A glutamate projects from a helix beside a patch of leucine, isoleucine and alanine, placing a negative charge at the edge of an oily surface. This site belongs to our target, a translational machinery protein from Actinomycetota.

Target sequence: MNITGNLVVAAVTHSDTRIWATDAQRGEKPEVVARPNAEHVHHHVRESEVNHGHESNRFEGPYLEGIAAVLEPAGQILLVGHGKGKSNSMLRLIQHLERHHPKTAAKIVAALDVNVPALTEPQILAAAREWYDDHKNG

Starting minibinder, 65 residues: QPPMSLSEFYLEVRRLYRRAASSPEERKRIKRRMLRMLRDYEKNGAGANADDAEEAEEALEELFQ

Backbone model:
Amino acid sequence: MNITGNLVVAAVTHSDTRIWATDAQRGEKPEVVARPNAEHVHHHVRESEVNHGHESNRFEGPYLEGIAAVLEPAGQILLVGHGKGKSNSMLRLIQHLERHHPKTAAKIVAALDVNVPALTEPQILAAAREWYDDHKNG
Amino acid sequence: QPPMSLSEFYLEVRRLYRRAASSPEERKRIKRRMLRMLRDYEKNGAGANADDAEEAEEALEELFQ
């Protein structure tokens, strides 16, 4: 998968972000950025540090920076994700990029409201392809 | 067609803000457009979600400081 200079799709959730080139074939593996999370490795993390206060604040910055590092060489970026109320990981990524990585943020062509946890990877890619086809010609 | 989401609103506002950096006259026009977009978002896009409406308002306040 070649991200450099290409249009990529980033499927953003609270726990991870999966990134494909938009010409990815079926079965092509995404680049995965995982949120650092105390519950993520149940025997390694859960035993002693799961209740170390302010965990969400500590891990969000490293998570968003990890996504930014993968997206930096992309030519154009299509984000998919969703959220309401108090937590919207896709919005927080957009805000982080606009504030700290403006050259990368300028490459974002759209942010689609998609319930990523409810979809398979083929379904996510199909939604992105549909958007791309509709807006490439129009 | 679905109403604009908060992420779509924020992205469009930031896109317009980047264009406004090119001239003072364009900045004034774009500021008025962004305020109109906020009003429309609060009425149509946010729905009943007060947190999303507040986030949209804060996004514009950040840019005009």

Every structure and verdict here comes from prediction, and no affinity has been measured. Changes are always in the binder, and each variant is built on and compared with the reference, the best design so far.

Problem. In the binder's first helix, Arg14 forms a salt bridge with that glutamate, target Glu98, and Arg15 hydrogen-bonds to the backbone of target Ile108 and Val109. Asn49 and Asp51 graze a target loop. What does R14D/R15M/N49S/D51K do?

Solution. Computed binding goes down sharply, with no reliable pose. Aspartate probably repels Glu98, and methionine's side chain cannot donate hydrogen bonds.

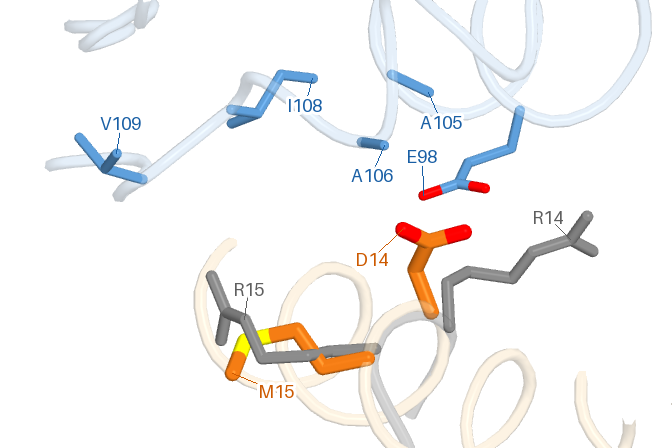
R14D/R15M overlaid on the reference pose, with old side chains gray, new ones orange, and target residues, including Glu98, Ile108 and Val109, blue. Here and below, any dashes link polar atoms that lie close in one sampled model; the text goes by what most predictions agree on, which may be fewer bonds.

Problem. Binder Tyr10 rests against target Leu91, Ile94 and Gln95. Glu55 skims the same helix, and Ala59 has no lasting contact. How does Y10M/E55A/A59I fare?

Solution. It comes out far behind in the prediction, its placement uncertain. Flexible methionine may be a poor substitute for a broad ring.

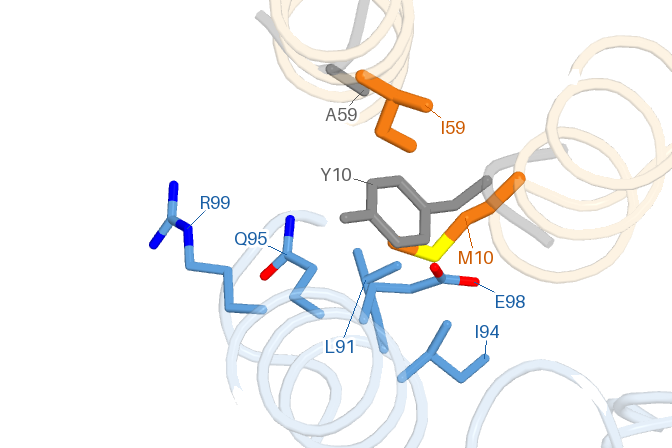
Y10M/A59I near target Leu91, Ile94 and Gln95.

Problem. Binder Leu11 nestles among target Ile94, Ile108 and Ala110, while Ser5 brushes target Asp113 and Glu55 sits at the margin. What about S5P/L11I/E55A?

Solution. Predicted affinity is much lower. No dependable pose emerges, so contacts cannot tell us why.

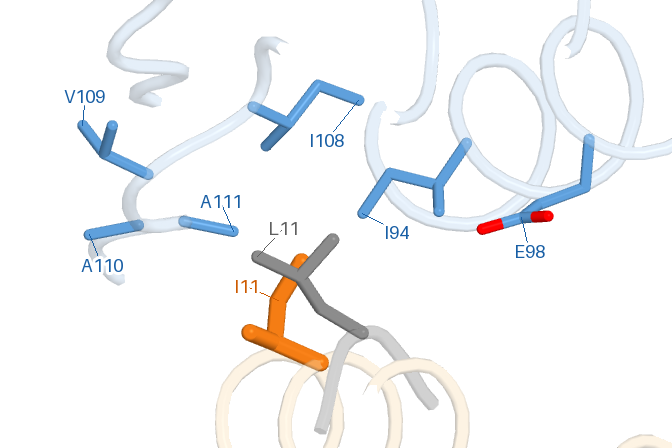
L11I beside target Ile94, Ile108 and Ala110.

Problem. L11I/Y41F/D51E repeats the change in that hydrophobic patch. Binder Tyr41 has no steady partner, and Asp51 just reaches target Gly85. What happens?

Solution. Computed binding is about level, and the reference stays. Ile11 meets target Ile94, Ile108 and Ala111, so the patch apparently accommodates isoleucine.

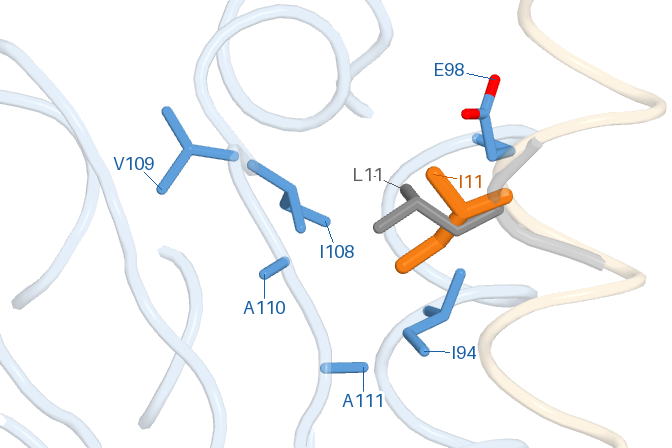
L11I with target Ile94, Ile108 and Ala111.

Problem. Binder Tyr10 covers the target helix, Arg14 pairs with target Glu98, and Asn49 grazes target Lys84. Where does Y10F/R14Y/N49G land?

Solution. Far behind in the prediction, without a settled pose. Tyrosine cannot replace arginine's charge, and the hydroxyl lost at position 10 may also matter.

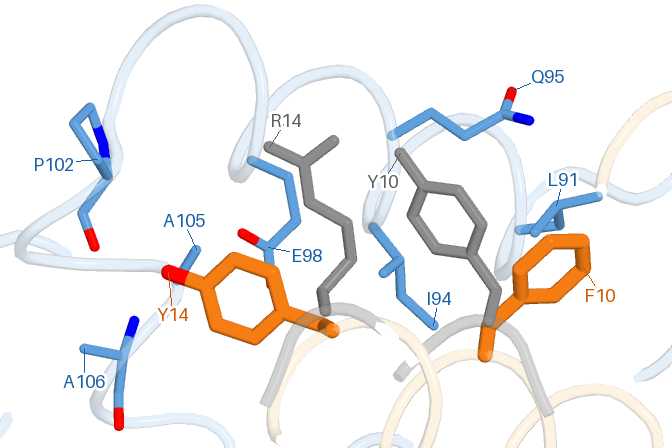
Y10F/R14Y overlaid on the reference pose near target Leu91, Gln95 and Glu98.

Problem. Take the same binder positions and contacts. What does Y10F/R14V/N49D give?

Solution. Again predicted affinity is far lower and placement unclear. Both variants remove the hydroxyl and the salt bridge, so we cannot separate these suspects.

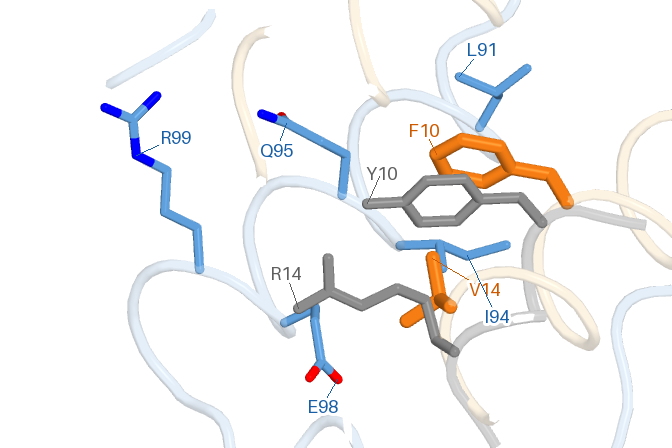
Y10F/R14V facing target Ile94, Gln95 and Glu98.

Problem. Y10M/R15K replaces the ring on target Leu91 and the arginine bonded to the target backbone. How does the prediction move?

Solution. Computed binding drops steeply, leaving no trustworthy pose. Lysine keeps the charge but lacks arginine's flat array of hydrogen-bond donors, though losing the ring could also be responsible.

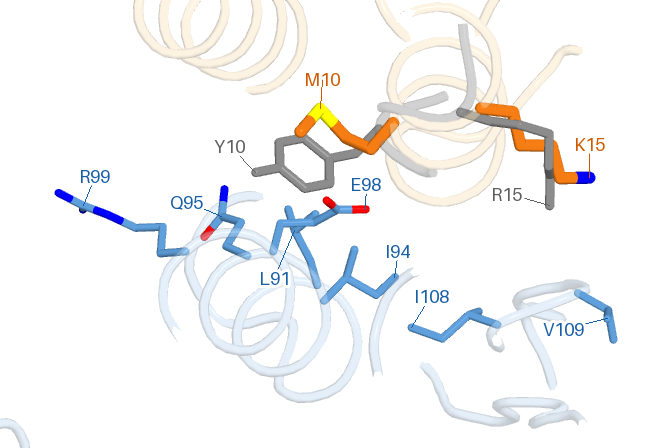
Y10M/R15K with target Leu91, Ile108 and Val109.

Problem. Binder Ser7 lightly touches the surface around target Met90, Leu11 occupies the hydrophobic patch, Glu55 skims target Leu91 and Gln95, and Glu62 pairs with target Arg99. What follows from S7M/L11E/E55F/E62D?

Solution. This is expected to be a much weaker binder, and it cannot be placed reliably. Burying a charge at position 11 is one plausible cost.

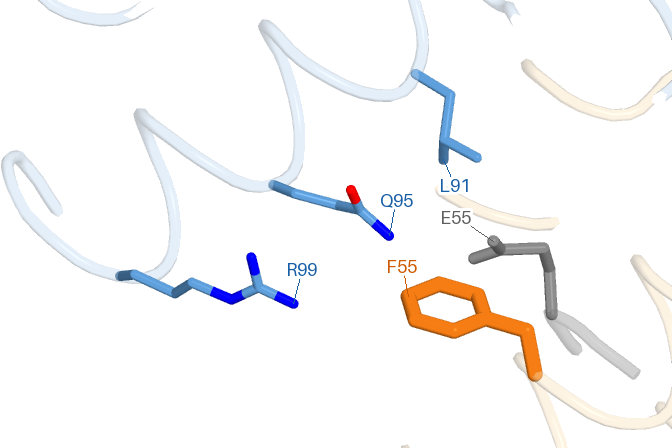
E55F overlaid on the reference pose beside target Leu91, Gln95 and Arg99.

Problem. Binder Ser5, Ser7 and Glu55 make only glancing contacts, near target Asp113, Met90 and Gln95 respectively. What does S5P/S7P/E55A bring?

Solution. It comes out far ahead in the prediction and becomes the reference. Pro5 lies against target Asp113, Pro7 against target Asn88, Met90 and Leu91, and Ala55 against target Gly85 and Lys86. Binder Leu6 also gains Gly85. Proline may stiffen the start of the helix while supplying nonpolar surface. Since S5P/E55A fell behind when joined with L11I, Pro7 looks important, although it is never tested alone.

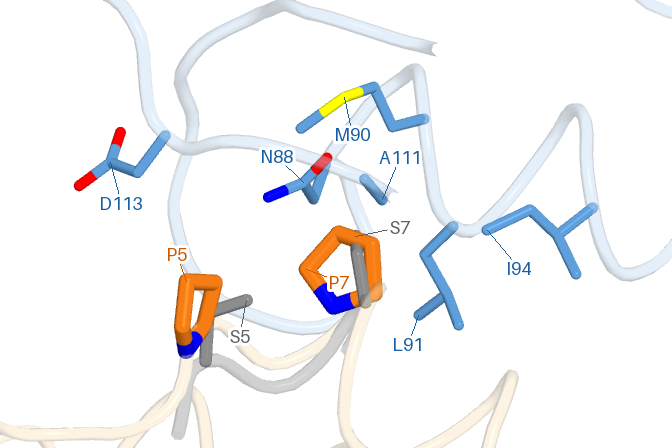
S5P/S7P against target Asn88, Met90, Leu91 and Asp113.

Problem. Binder Leu6, Pro7 and Tyr10 now surround target Leu91, with Leu11 on the adjoining patch. What is the effect of L6A/P7I/Y10G/L11A?

Solution. Predicted affinity is far lower, with no convincing pose. The smaller side chains probably give up too much hydrophobic packing, and glycine may loosen the helix.

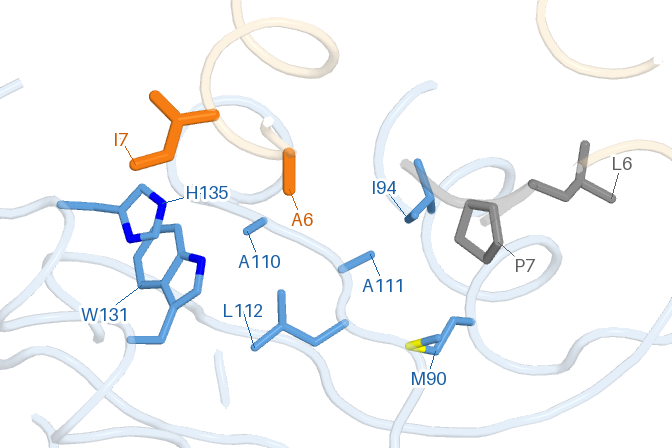
L6A/P7I overlaid on the reference pose, with target Met90, Ile94 and Ala111.

Problem. Binder Glu8 scarcely reaches target Ala111, while Leu11 contacts target Ile94, Ile108, Ala110 and Ala111. How does E8Q/L11I compare?

Solution. Computed binding goes up, and both changes enter the reference. Gln8 leans on Ala110 and hydrogen-bonds to the Ala111 backbone, while Ile11 keeps leucine's partners. An amide may suit this strand better than a charge, but either change could contribute.

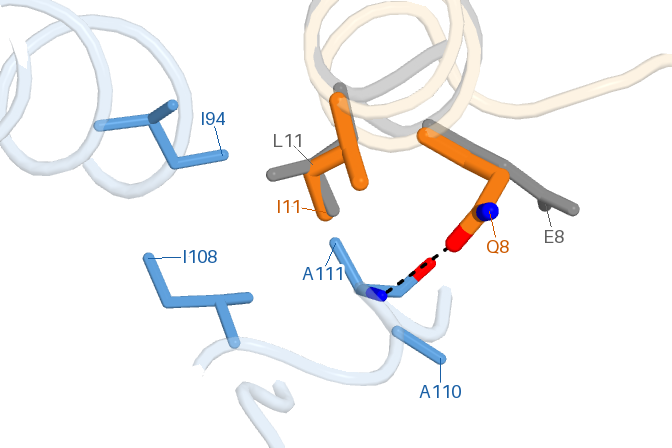
E8Q/L11I beside target Ile108, Ala110 and Ala111.

Problem. Binder Tyr10 still spans target Leu91, Ile94 and Gln95, Asn49 brushes target Lys84, and Leu60 has no steady contact. What about Y10M/N49D/L60I?

Solution. The variant comes out behind in the prediction. Met10 retains only Leu91, a loss that probably outweighs new packing between binder Glu58 and target Lys86.

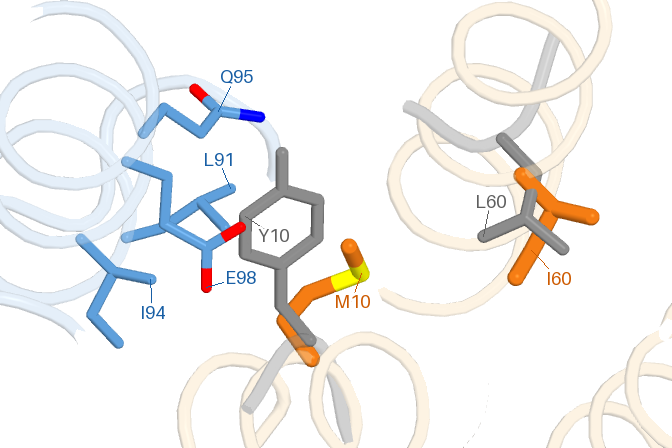
Y10M/L60I near target Leu91, Ile94 and Gln95.

Problem. Binder Pro5 touches target Asp113, Leu6 sits against target Gly85 and Leu91, and Arg15 holds the target backbone. How does P5R/L6W/R15L do?

Solution. We expect a far weaker binder, and its position is unresolved. Tryptophan may crowd the loop, and leucine cannot reproduce arginine's hydrogen bonds.

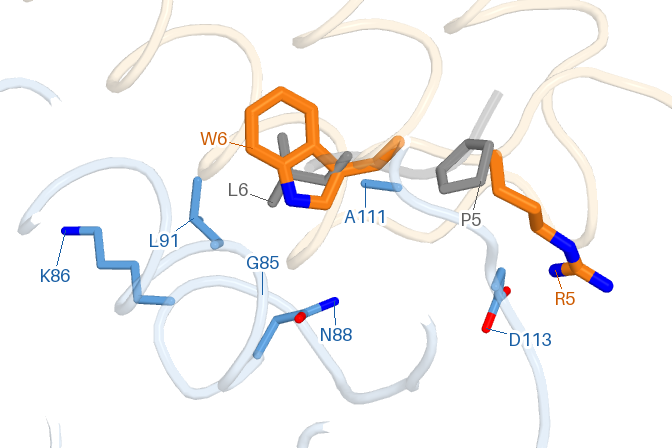
P5R/L6W with target Gly85, Leu91 and Asp113.

Problem. P7D/R14K/R15A/D51I alters the proline on target Met90, the arginines on target Glu98 and the nearby backbone, and an aspartate skimming the target loop. What results?

Solution. Computed binding goes down heavily, and no clear pose remains. A charge against nonpolar residues and the loss of Arg15's hydrogen bonds are both likely costs.

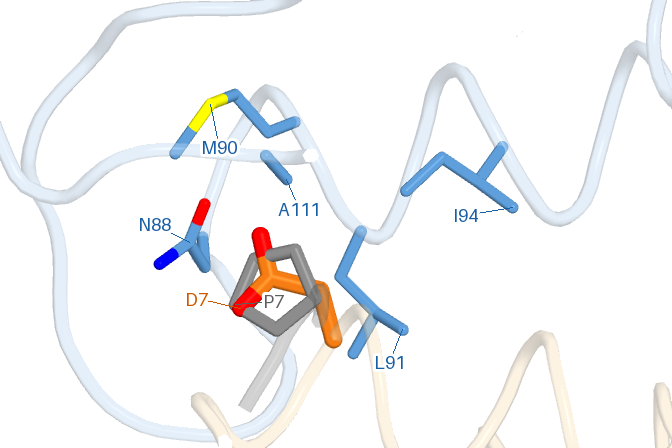
P7D overlaid on the reference pose near target Asn88, Met90 and Leu91.

Problem. Binder Ile11 fills the hydrophobic patch, whereas Glu26 and Asp40, in the second helix, make no lasting target contact. Where does I11L/E26Q/D40E finish?

Solution. Its predicted affinity is much lower. Leu11 touches the same residues and the other positions stay unengaged, so the contacts leave this unexplained.

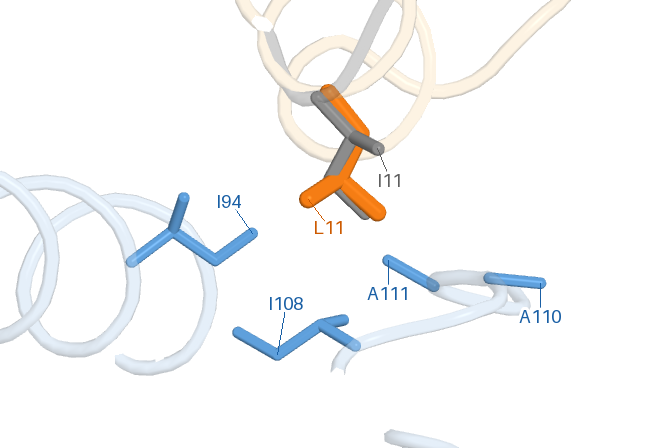
I11L among target Ile94, Ile108, Ala110 and Ala111.

Problem. Besides Ile11 in its patch, consider binder Arg14 and Glu62, paired with target Glu98 and Arg99, and Asp51 at the target loop's edge. What does I11G/R14G/D51E/E62Q do?

Solution. It falls far behind in the prediction, with no credible placement. The glycines remove interface side chains and probably destabilize the helix.

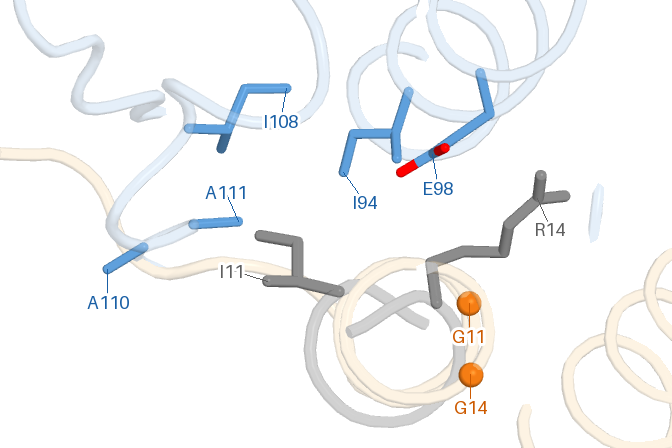
I11G/R14G overlaid on the reference pose by target Ile94, Glu98 and Ile108.

Problem. Binder Pro7 rests on target Met90, Gln8 bonds to target Ala111, and Ile11 meets target Ile108. What if P7S/Q8E/I11L restores their starting residues?

Solution. Computed binding goes down markedly, and the pose becomes uncertain. Pro5 and Ala55 remain, so they seem insufficient to sustain the gains.

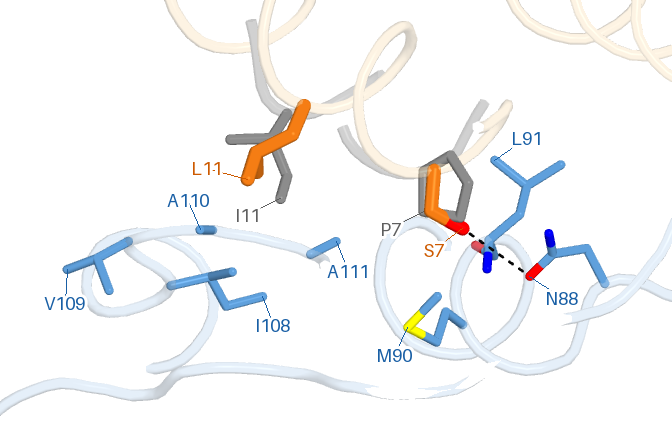
P7S/I11L with target Met90, Leu91 and Ile108.

Problem. Binder Asn49 and Asp51 both graze target Lys84, while Gln1 and Tyr41 lack steady partners. How does Q1S/Y41F/N49D/D51E fare?

Solution. Predicted affinity is higher, making this the reference. Asp49 forms a salt bridge with Lys84, binder Glu58 settles against target Lys86, and Glu51 stays marginal. Charge pairing plausibly helps, though N49D is not isolated. Its earlier appearances, both losses, came with changes to Tyr10.

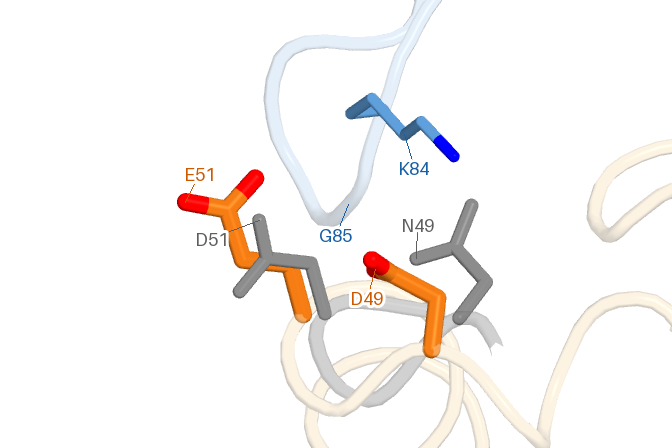
N49D/D51E beside target Lys84 and Gly85.

This variant is the best overall, far ahead of the start in the prediction and with a confidently modelled interface. It carries Q1S/S5P/S7P/E8Q/L11I/Y41F/N49D/D51E/E55A.

Final sequence: SPPMPLPQFYIEVRRLYRRAASSPEERKRIKRRMLRMLRDFEKNGAGADAEDAEAAEEALEELFQ

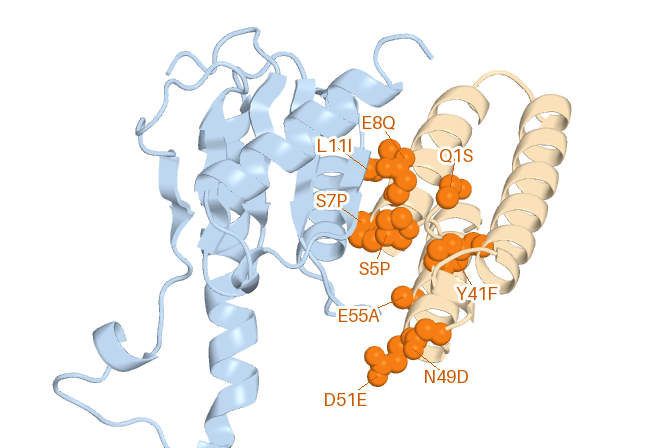
The final complex, with the target pale blue, the binder pale orange and side chains that differ from the start as orange spheres.

What, then, does this target want? The predictions favor a first helix that lays Leu6, Pro7, Tyr10 and Ile11 over the nonpolar surface around target Met90, Leu91, Ile94 and Ile108, preceded by Pro5 against target Asp113. Along the rim, they favor hydrogen-bonding side chains, binder Gln8 and Arg15, for the exposed target backbone, and positive charges, binder Arg14 and Arg18, for target Glu98. At the target loop from Lys84 to Lys86, they favor a small binder residue, Ala55, among acids: Asp49 and Glu58 pair with the lysines, and Asp52 hydrogen-bonds to the Gly85 backbone.

Because changes come in groups, the warnings are inferences: avoid charging or stripping the hydrophobic face, replacing binder Tyr10, or giving up Arg14 and Arg15. Even conservative changes that preserve the contacts can lower predicted affinity, so judge each in the design that carries it.